User: What surface does this antibody Fv cover on bacterial ketosteroid isomerase?

Target: MHNDLQLIKDLYAAAEGKTLDVEKFVSFFAEDAYVRNVPAEVEFRGADIATVASSMATAFPDVHRELFSTYVTDGVVIVELAIRGTHKGDLVTPTGIIPPTGKTIDVPCCDVFHIEDGKVVSFHCYNAASIMQQQLSRPD

Starting design: VH: QVQLQESGPGLVKPSETLSLTCTVSGFPVAYNILHWVRQAPGKGLEWLGVIYPAEFTFYNTPFTSRLTISVDTSKNQFSLKLSSVTAADTAVYYCARSHDNAFDHWGQGTLVTVSS VL: EIVLTQSPDFQSVTPKEKVTITCRASQSVKSFLHWYQQKPDQSPKLLIKHATELESGIPSRFSGSGSGTDFTLTINSLEAEDAATYYCQQSRRFRVTFGQGTKLEIK

Predicted complex (target, then binder):
Amino acid sequence: MHNDLQLIKDLYAAAEGKTLDVEKFVSFFAEDAYVRNVPAEVEFRGADIATVASSMATAFPDVHRELFSTYVTDGVVIVELAIRGTHKGDLVTPTGIIPPTGKTIDVPCCDVFHIEDGKVVSFHCYNAASIMQQQLSRPD
Amino acid sequence: QVQLQESGPGLVKPSETLSLTCTVSGFPVAYNILHWVRQAPGKGLEWLGVIYPAEFTFYNTPFTSRLTISVDTSKNQFSLKLSSVTAADTAVYYCARSHDNAFDHWGQGTLVTVSS
Amino acid sequence: EIVLTQSPDFQSVTPKEKVTITCRASQSVKSFLHWYQQKPDQSPKLLIKHATELESGIPSRFSGSGSGTDFTLTINSLEAEDAATYYCQQSRRFRVTFGQGTKLEIK
């Protein structure tokens, strides 16, 4: 229980854009784990899990996840957070590629992690994709 | 219309640096998982390394001191540099993309001969 | 490092026969095992991913089975165009390895 929360905090730290450690990020997952981007309806397995952290950092090199609330129970960690950053790289979305806008994002997100034997076996990301699109589409 | 095309010198002298470029169309190199694989004449496939978005690289153990994989997003290209080559580096070099953990698209391959 | 050992290295085969190629991993790769076909002077072509999933556009005479350490590629009713070298490949974590290859020739 105590180790599960610290595991997830270390996972988020590895995904910080300025100190990105992709190999460490993947190391927190079980071999057959998956990550689901729920609003995008895509899943990542195996070494492809690396792209969850590395693609976000490509679009937002300064990406930061500000954690607000955490809820811990029998092998489940739920985190309410904001995804923040500056749009400096191409951003791939289900509808196309958005070239760098230079705009900042502050995107609400709820992440649900299932943990077994000290490894993440599933990670569901409920990011507020429509809010991010709205923020990037604003007139200057 | 995904295409990958290797280009570079077909002949490299021993001790020099082998340098190849893969030109990509149909997807952005910045958001894809890209590999270099080689095949010595009459031999099997040998994986060299991979580059992920945000330029995270991972190289096969024998090549960690000699191999550099990099991207040029403005040209939609990625490249391989292999330093201090010997005759053992003579091979057909392929660039490839992986998706869902498998290599779904390959370049045509280019033969590089290391000879004095 | 995960070593993939294919069997046989070479097989002379008759059209219409069923052909089986095996791949054994030195440690479990779960289902992260893929099969490729390479014809002379061509790039490899993905046939099967994740041990059993037939890639789009590949004829249904190709199938794969297995998990963990023992995997099989099957060609039901071999056609002359199937003469090629076949490779298995594992993708458990970042490091990729290939089997040594199995060459099929038509008798």

Reply: It covers helices and neighbouring loops rich in acidic side chains, plus a hydrophobic patch on the strands. Every structure and binding effect here, however believable, is computed rather than measured. Binder residues carry VH or VL, unprefixed residues are the target's, and numbering is sequential along each chain. Each design is compared with the incumbent, the best so far.

User: What does VH P53L do?

Reply: The proline rests on S54 and hydrogen-bonds to it through its backbone. Leucine is predicted to be very harmful. No reliable pose emerges; the ring may be needed to shape CDR-H2.

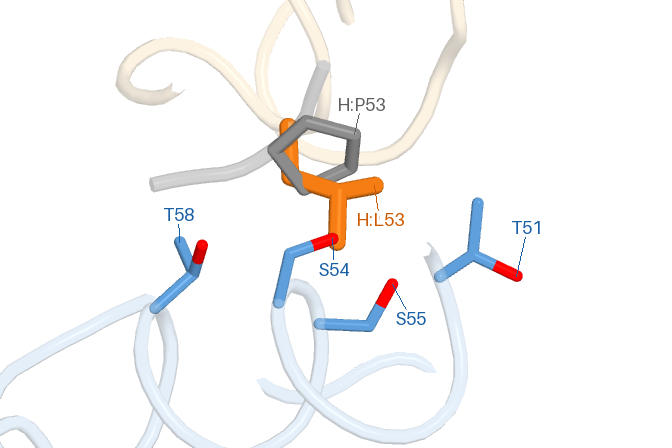
VH P53L overlaid on the earlier pose near S54, with the old side chain gray, the new orange and target residues blue. Dashes in these pictures mark polar contacts in a single prediction; only those that persist from model to model count as bonds in the text.

User: And VH Y52H with VL R92N?

Reply: The tyrosine lies against A47, A50 and T51 and hydrogen-bonds to the A47 backbone, while the arginine forms a salt bridge with E31. The pair underperforms badly in silico. Its placement is uncertain, but reduced aromatic surface and lost charge could both matter.

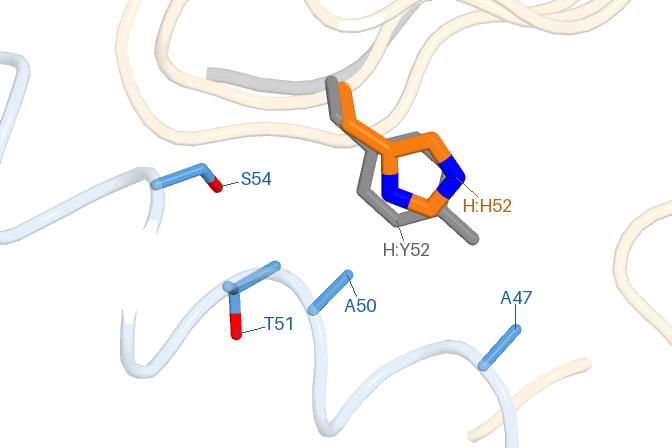
VH Y52H on the earlier pose, beside A47, A50 and T51.

User: What about VH Y31R and VH D100F?

Reply: The tyrosine touches S55, T58, D90 and V92 and hydrogen-bonds to the D90 backbone; the aspartate's backbone bonds to D48. These substitutions are expected to hurt greatly. Without a dependable pose, neither can be singled out.

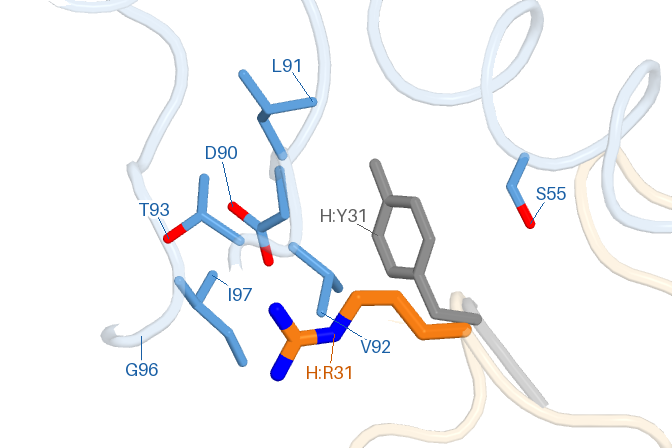
VH Y31R on the earlier pose, near S55, D90 and V92.

User: VH Y31T with VH A54T?

Reply: The same tyrosine changes, along with an alanine that touches S54 and bonds to T58 through its backbone. This design is predicted to bind far worse and has no settled pose. A branched side chain might crowd the helix at S54.

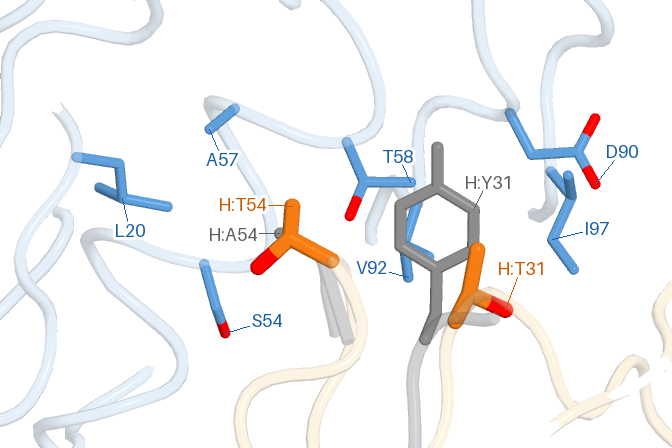
VH Y31T and VH A54T with S54, T58, D90 and V92.

User: VH P53N with VH N101Y?

Reply: The proline sits on S54, and the asparagine hydrogen-bonds to the backbones of R45 and A47. Replacing both is predicted to be severely harmful. The geometry is unresolved, though a loosened loop or an oversized tyrosine could be responsible.

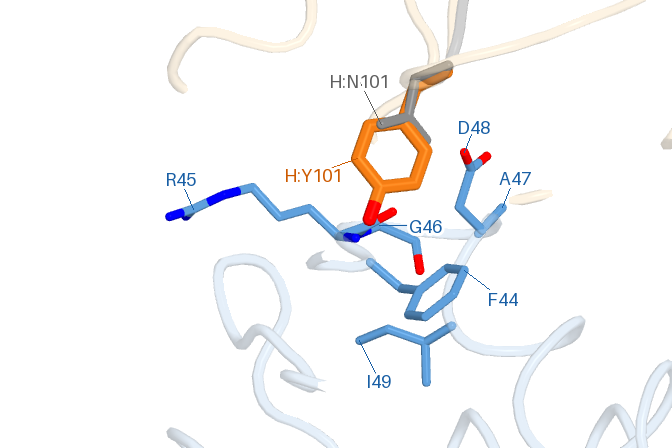
VH N101Y on the earlier pose, beside R45, G46 and A47.

User: How do VH P28W and VH F56H fare?

Reply: The proline touches I97; the phenylalanine covers V22 and E23. In silico, the design underperforms by a wide margin. Tryptophan keeps I97, while histidine touches L20 and V22 but leaves E23. Contacts with S54 and the bond from VL R93 to the F29 backbone also disappear, suggesting a broader shift.

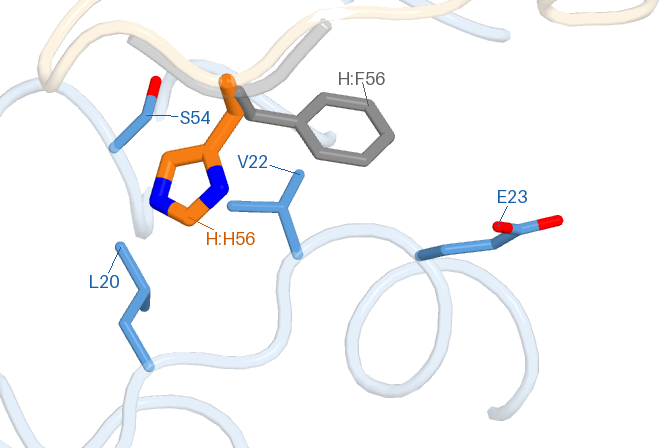
VH F56H among L20, V22 and E23.

User: VH Y31F with VH N101S?

Reply: Both original residues bond to target backbone, the tyrosine at D90 and the asparagine at R45 and A47. Much worse binding is predicted, with no trustworthy pose. Removing a hydroxyl and shortening a polar side chain may sacrifice those bonds.

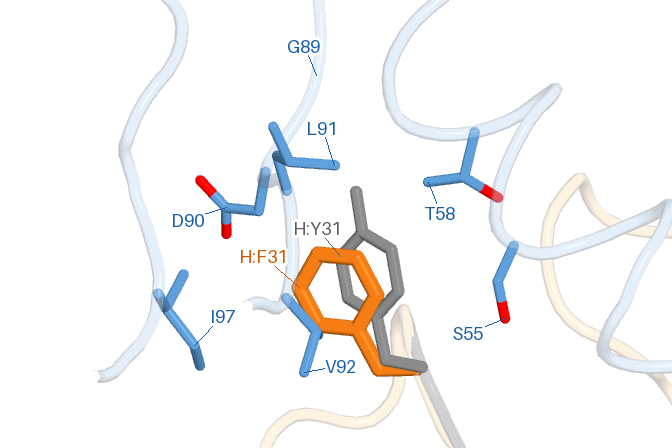
VH Y31F near S55, T58, D90 and V92.

User: VH Y52I with VL F32W?

Reply: The tyrosine covers A47, A50 and T51, and the phenylalanine lies on G46. The combination is expected to hurt substantially. Tryptophan adds R45, but isoleucine only grazes V22, A50 and S54. VH F56 trades E23 for L20, and VL R93 loses its F29 bond and E31 packing. Isoleucine probably cannot replace the ring's broad face.

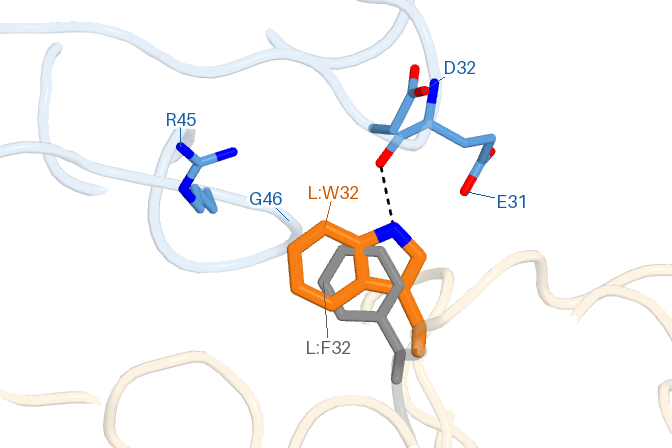
VL F32W beside R45 and G46.

User: VL K30H alone?

Reply: The lysine lies against D32 in a salt bridge. Histidine is predicted to be helpful, and this design becomes the incumbent. It touches both E31 and D32 and hydrogen-bonds to E31, which may outweigh the lost bridge.

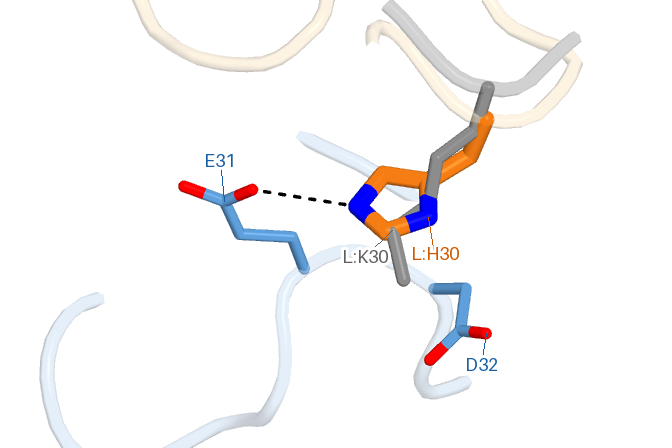
VL K30H beside E31 and D32.

User: VH Y31V with the reversal VL H30K?

Reply: The tyrosine spans S55, T58, D90 and V92, and the histidine contacts E31 and D32. This design outperforms the incumbent in silico and replaces it. Lysine regains the D32 bridge, while valine touches only D90 and V92, without the hydrogen bond. VH I33 loses D48 and VH P53 loses T51. Valine is now the sole difference from the start, so it earns the gain over that design, perhaps by fitting more compactly against V92.

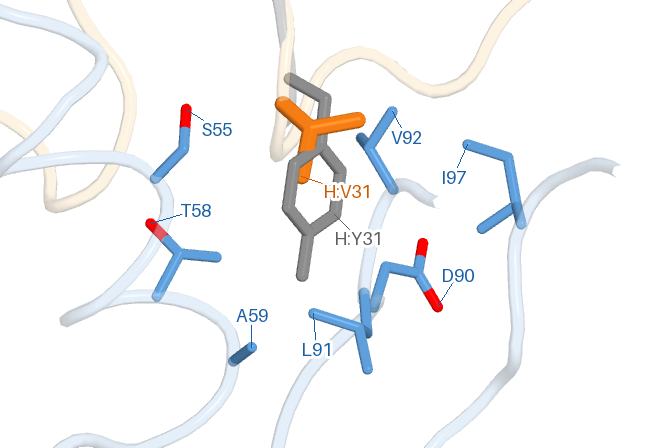
VH Y31V facing D90 and V92.

User: VH P53K with VH N101I?

Reply: The proline still meets S54, and the asparagine bonds to the R45 backbone. The pair is predicted to be highly harmful. No clear pose results, but isoleucine's side chain cannot hydrogen-bond, and lysine lacks proline's rigidity.

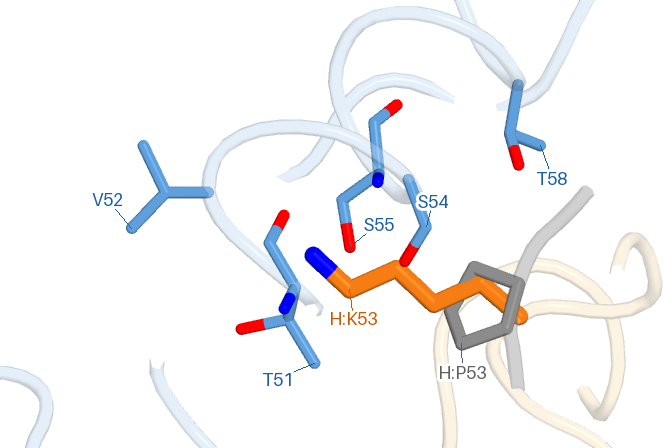
VH P53K on the earlier pose, near T51, S54 and S55.

User: VH V31Y with VH P53T?

Reply: The valine contacts D90 and V92, the proline S54. This design is predicted to bind much worse and cannot be placed reliably. Undoing the valine and losing the ring probably both contribute.

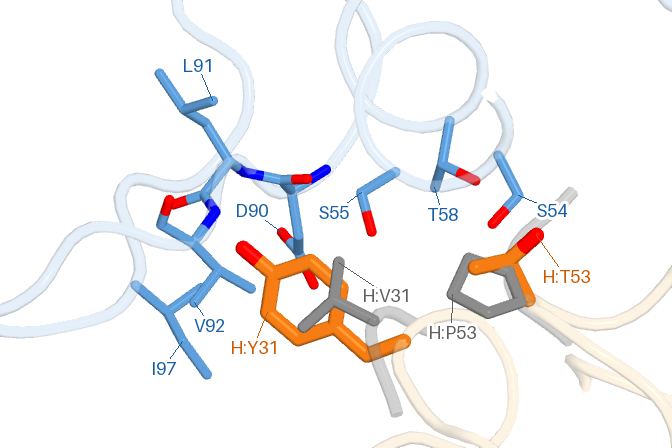
VH V31Y and VH P53T with S54, D90 and V92.

User: VH Y52L with VL R92K?

Reply: The tyrosine rests on A47, A50 and T51, and the arginine pairs with E31. Together the substitutions are expected to hurt severely. Lysine preserves the bridge, whereas leucine merely brushes V22, A50 and S54. Nearby contacts rearrange, with VH A54 leaving S54 and VH F58 replacing VH F56 on E23. The missing aromatic ring is the likelier cause, though it is not isolated.

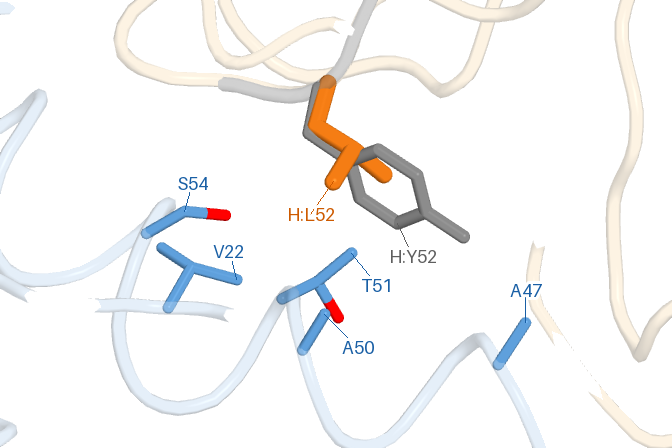
VH Y52L near V22, A47, A50 and T51.

User: VH F56W with VH D100T?

Reply: The phenylalanine meets V22 and E23, and the aspartate's backbone bonds to D48. The design greatly underperforms in silico. Tryptophan keeps both partners, but threonine scarcely reaches D48 and VL F94 loses E23. Either altered CDR-H3 geometry or the larger ring might explain this.

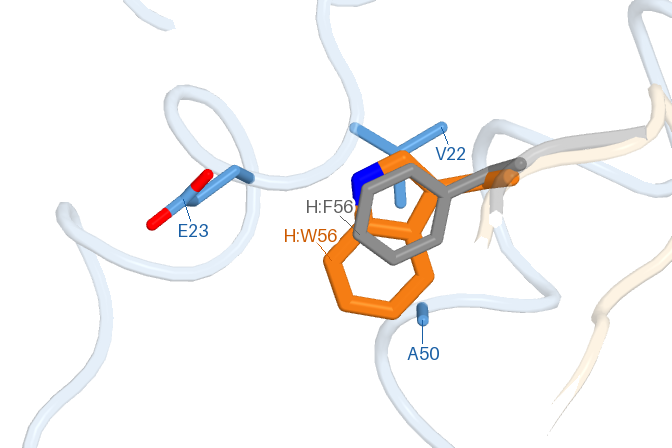
VH F56W beside V22, E23 and A50.

User: VH P53Q with VH A54Q?

Reply: Both original residues sit against S54, their backbones bonding to S54 and T58 respectively. Two glutamines are predicted to bind far worse. There is no convincing pose; this turn may need compact residues to approach the helix.

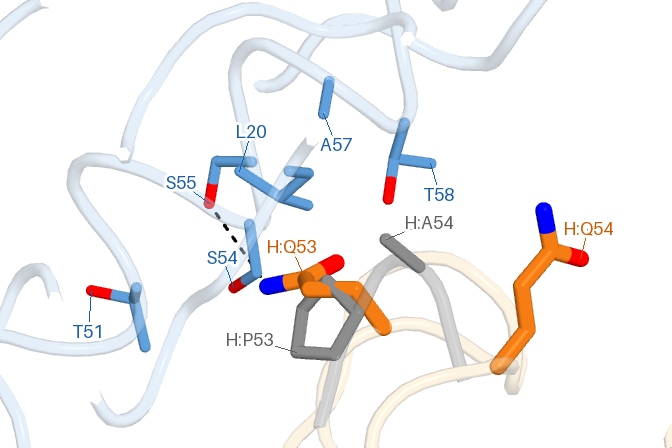
VH P53Q and VH A54Q near S54, A57 and T58.

User: VH P28L with VL S31D?

Reply: The proline touches I97, while the serine has no consistent target contact. The pair is expected to help and is carried into the new incumbent. Leucine reaches D90 as well as I97, and aspartate forms a salt bridge with R45. VH F58 also regains E23, and VH N101 its A47 bond. Wider packing and complementary charge may both contribute.

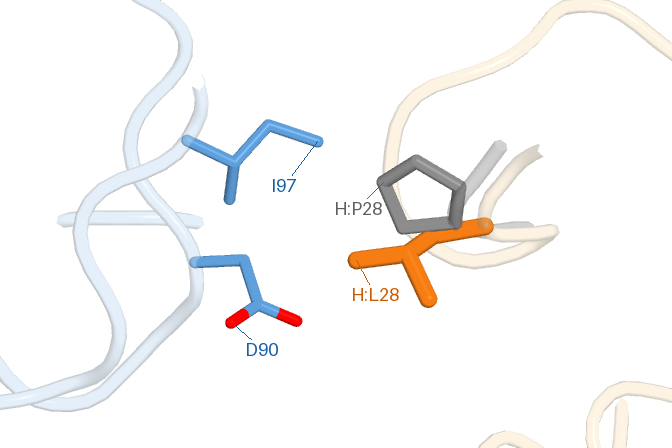
VH P28L beside D90 and I97.

User: What about reverting with VL D31S?

Reply: The aspartate pairs with R45. Its removal is predicted to be harmful, so the incumbent stays. Serine makes no lasting contact, which supports a role for the bridge without establishing how much VH L28 adds.

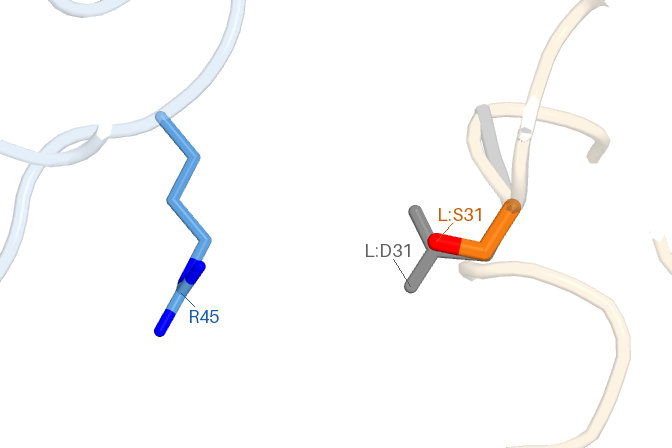
VL D31S beside R45.

User: Which design is best overall?

Reply: The one carrying VH P28L, VH Y31V and VL S31D. It is predicted to bind far better than the start, with a confidently modelled interface.

Its sequence: VH: QVQLQESGPGLVKPSETLSLTCTVSGFLVAVNILHWVRQAPGKGLEWLGVIYPAEFTFYNTPFTSRLTISVDTSKNQFSLKLSSVTAADTAVYYCARSHDNAFDHWGQGTLVTVSS VL: EIVLTQSPDFQSVTPKEKVTITCRASQSVKDFLHWYQQKPDQSPKLLIKHATELESGIPSRFSGSGSGTDFTLTINSLEAEDAATYYCQQSRRFRVTFGQGTKLEIK

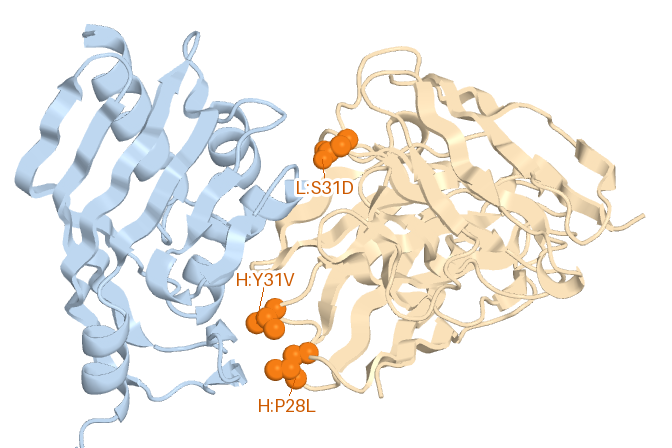
The final complex, with the target pale blue, the binder pale orange and side chains that differ from the start as orange spheres.

User: What does this target want from a binder?

Reply: The predictions favor aliphatic side chains at VH 28 and VH 31, against I97 and V92. Along the helices they favor the aromatic VH Y52 and compact VH P53 and VH A54, with VH F56, VH F58 and VL F94 around E23. VH D100 and VH N101 supply hydrogen bonds to D48, R45 and A47. Charge is best matched locally: VL K30 and VL R92 face D32 and E31, and VL D31 faces R45, although histidine also suits VL 30.

They argue against replacing VH P53. Designs that shrink VH Y52, enlarge VH A54 or alter VH F56, VH D100 or VH N101 also fare poorly, but those cautions rest on paired substitutions.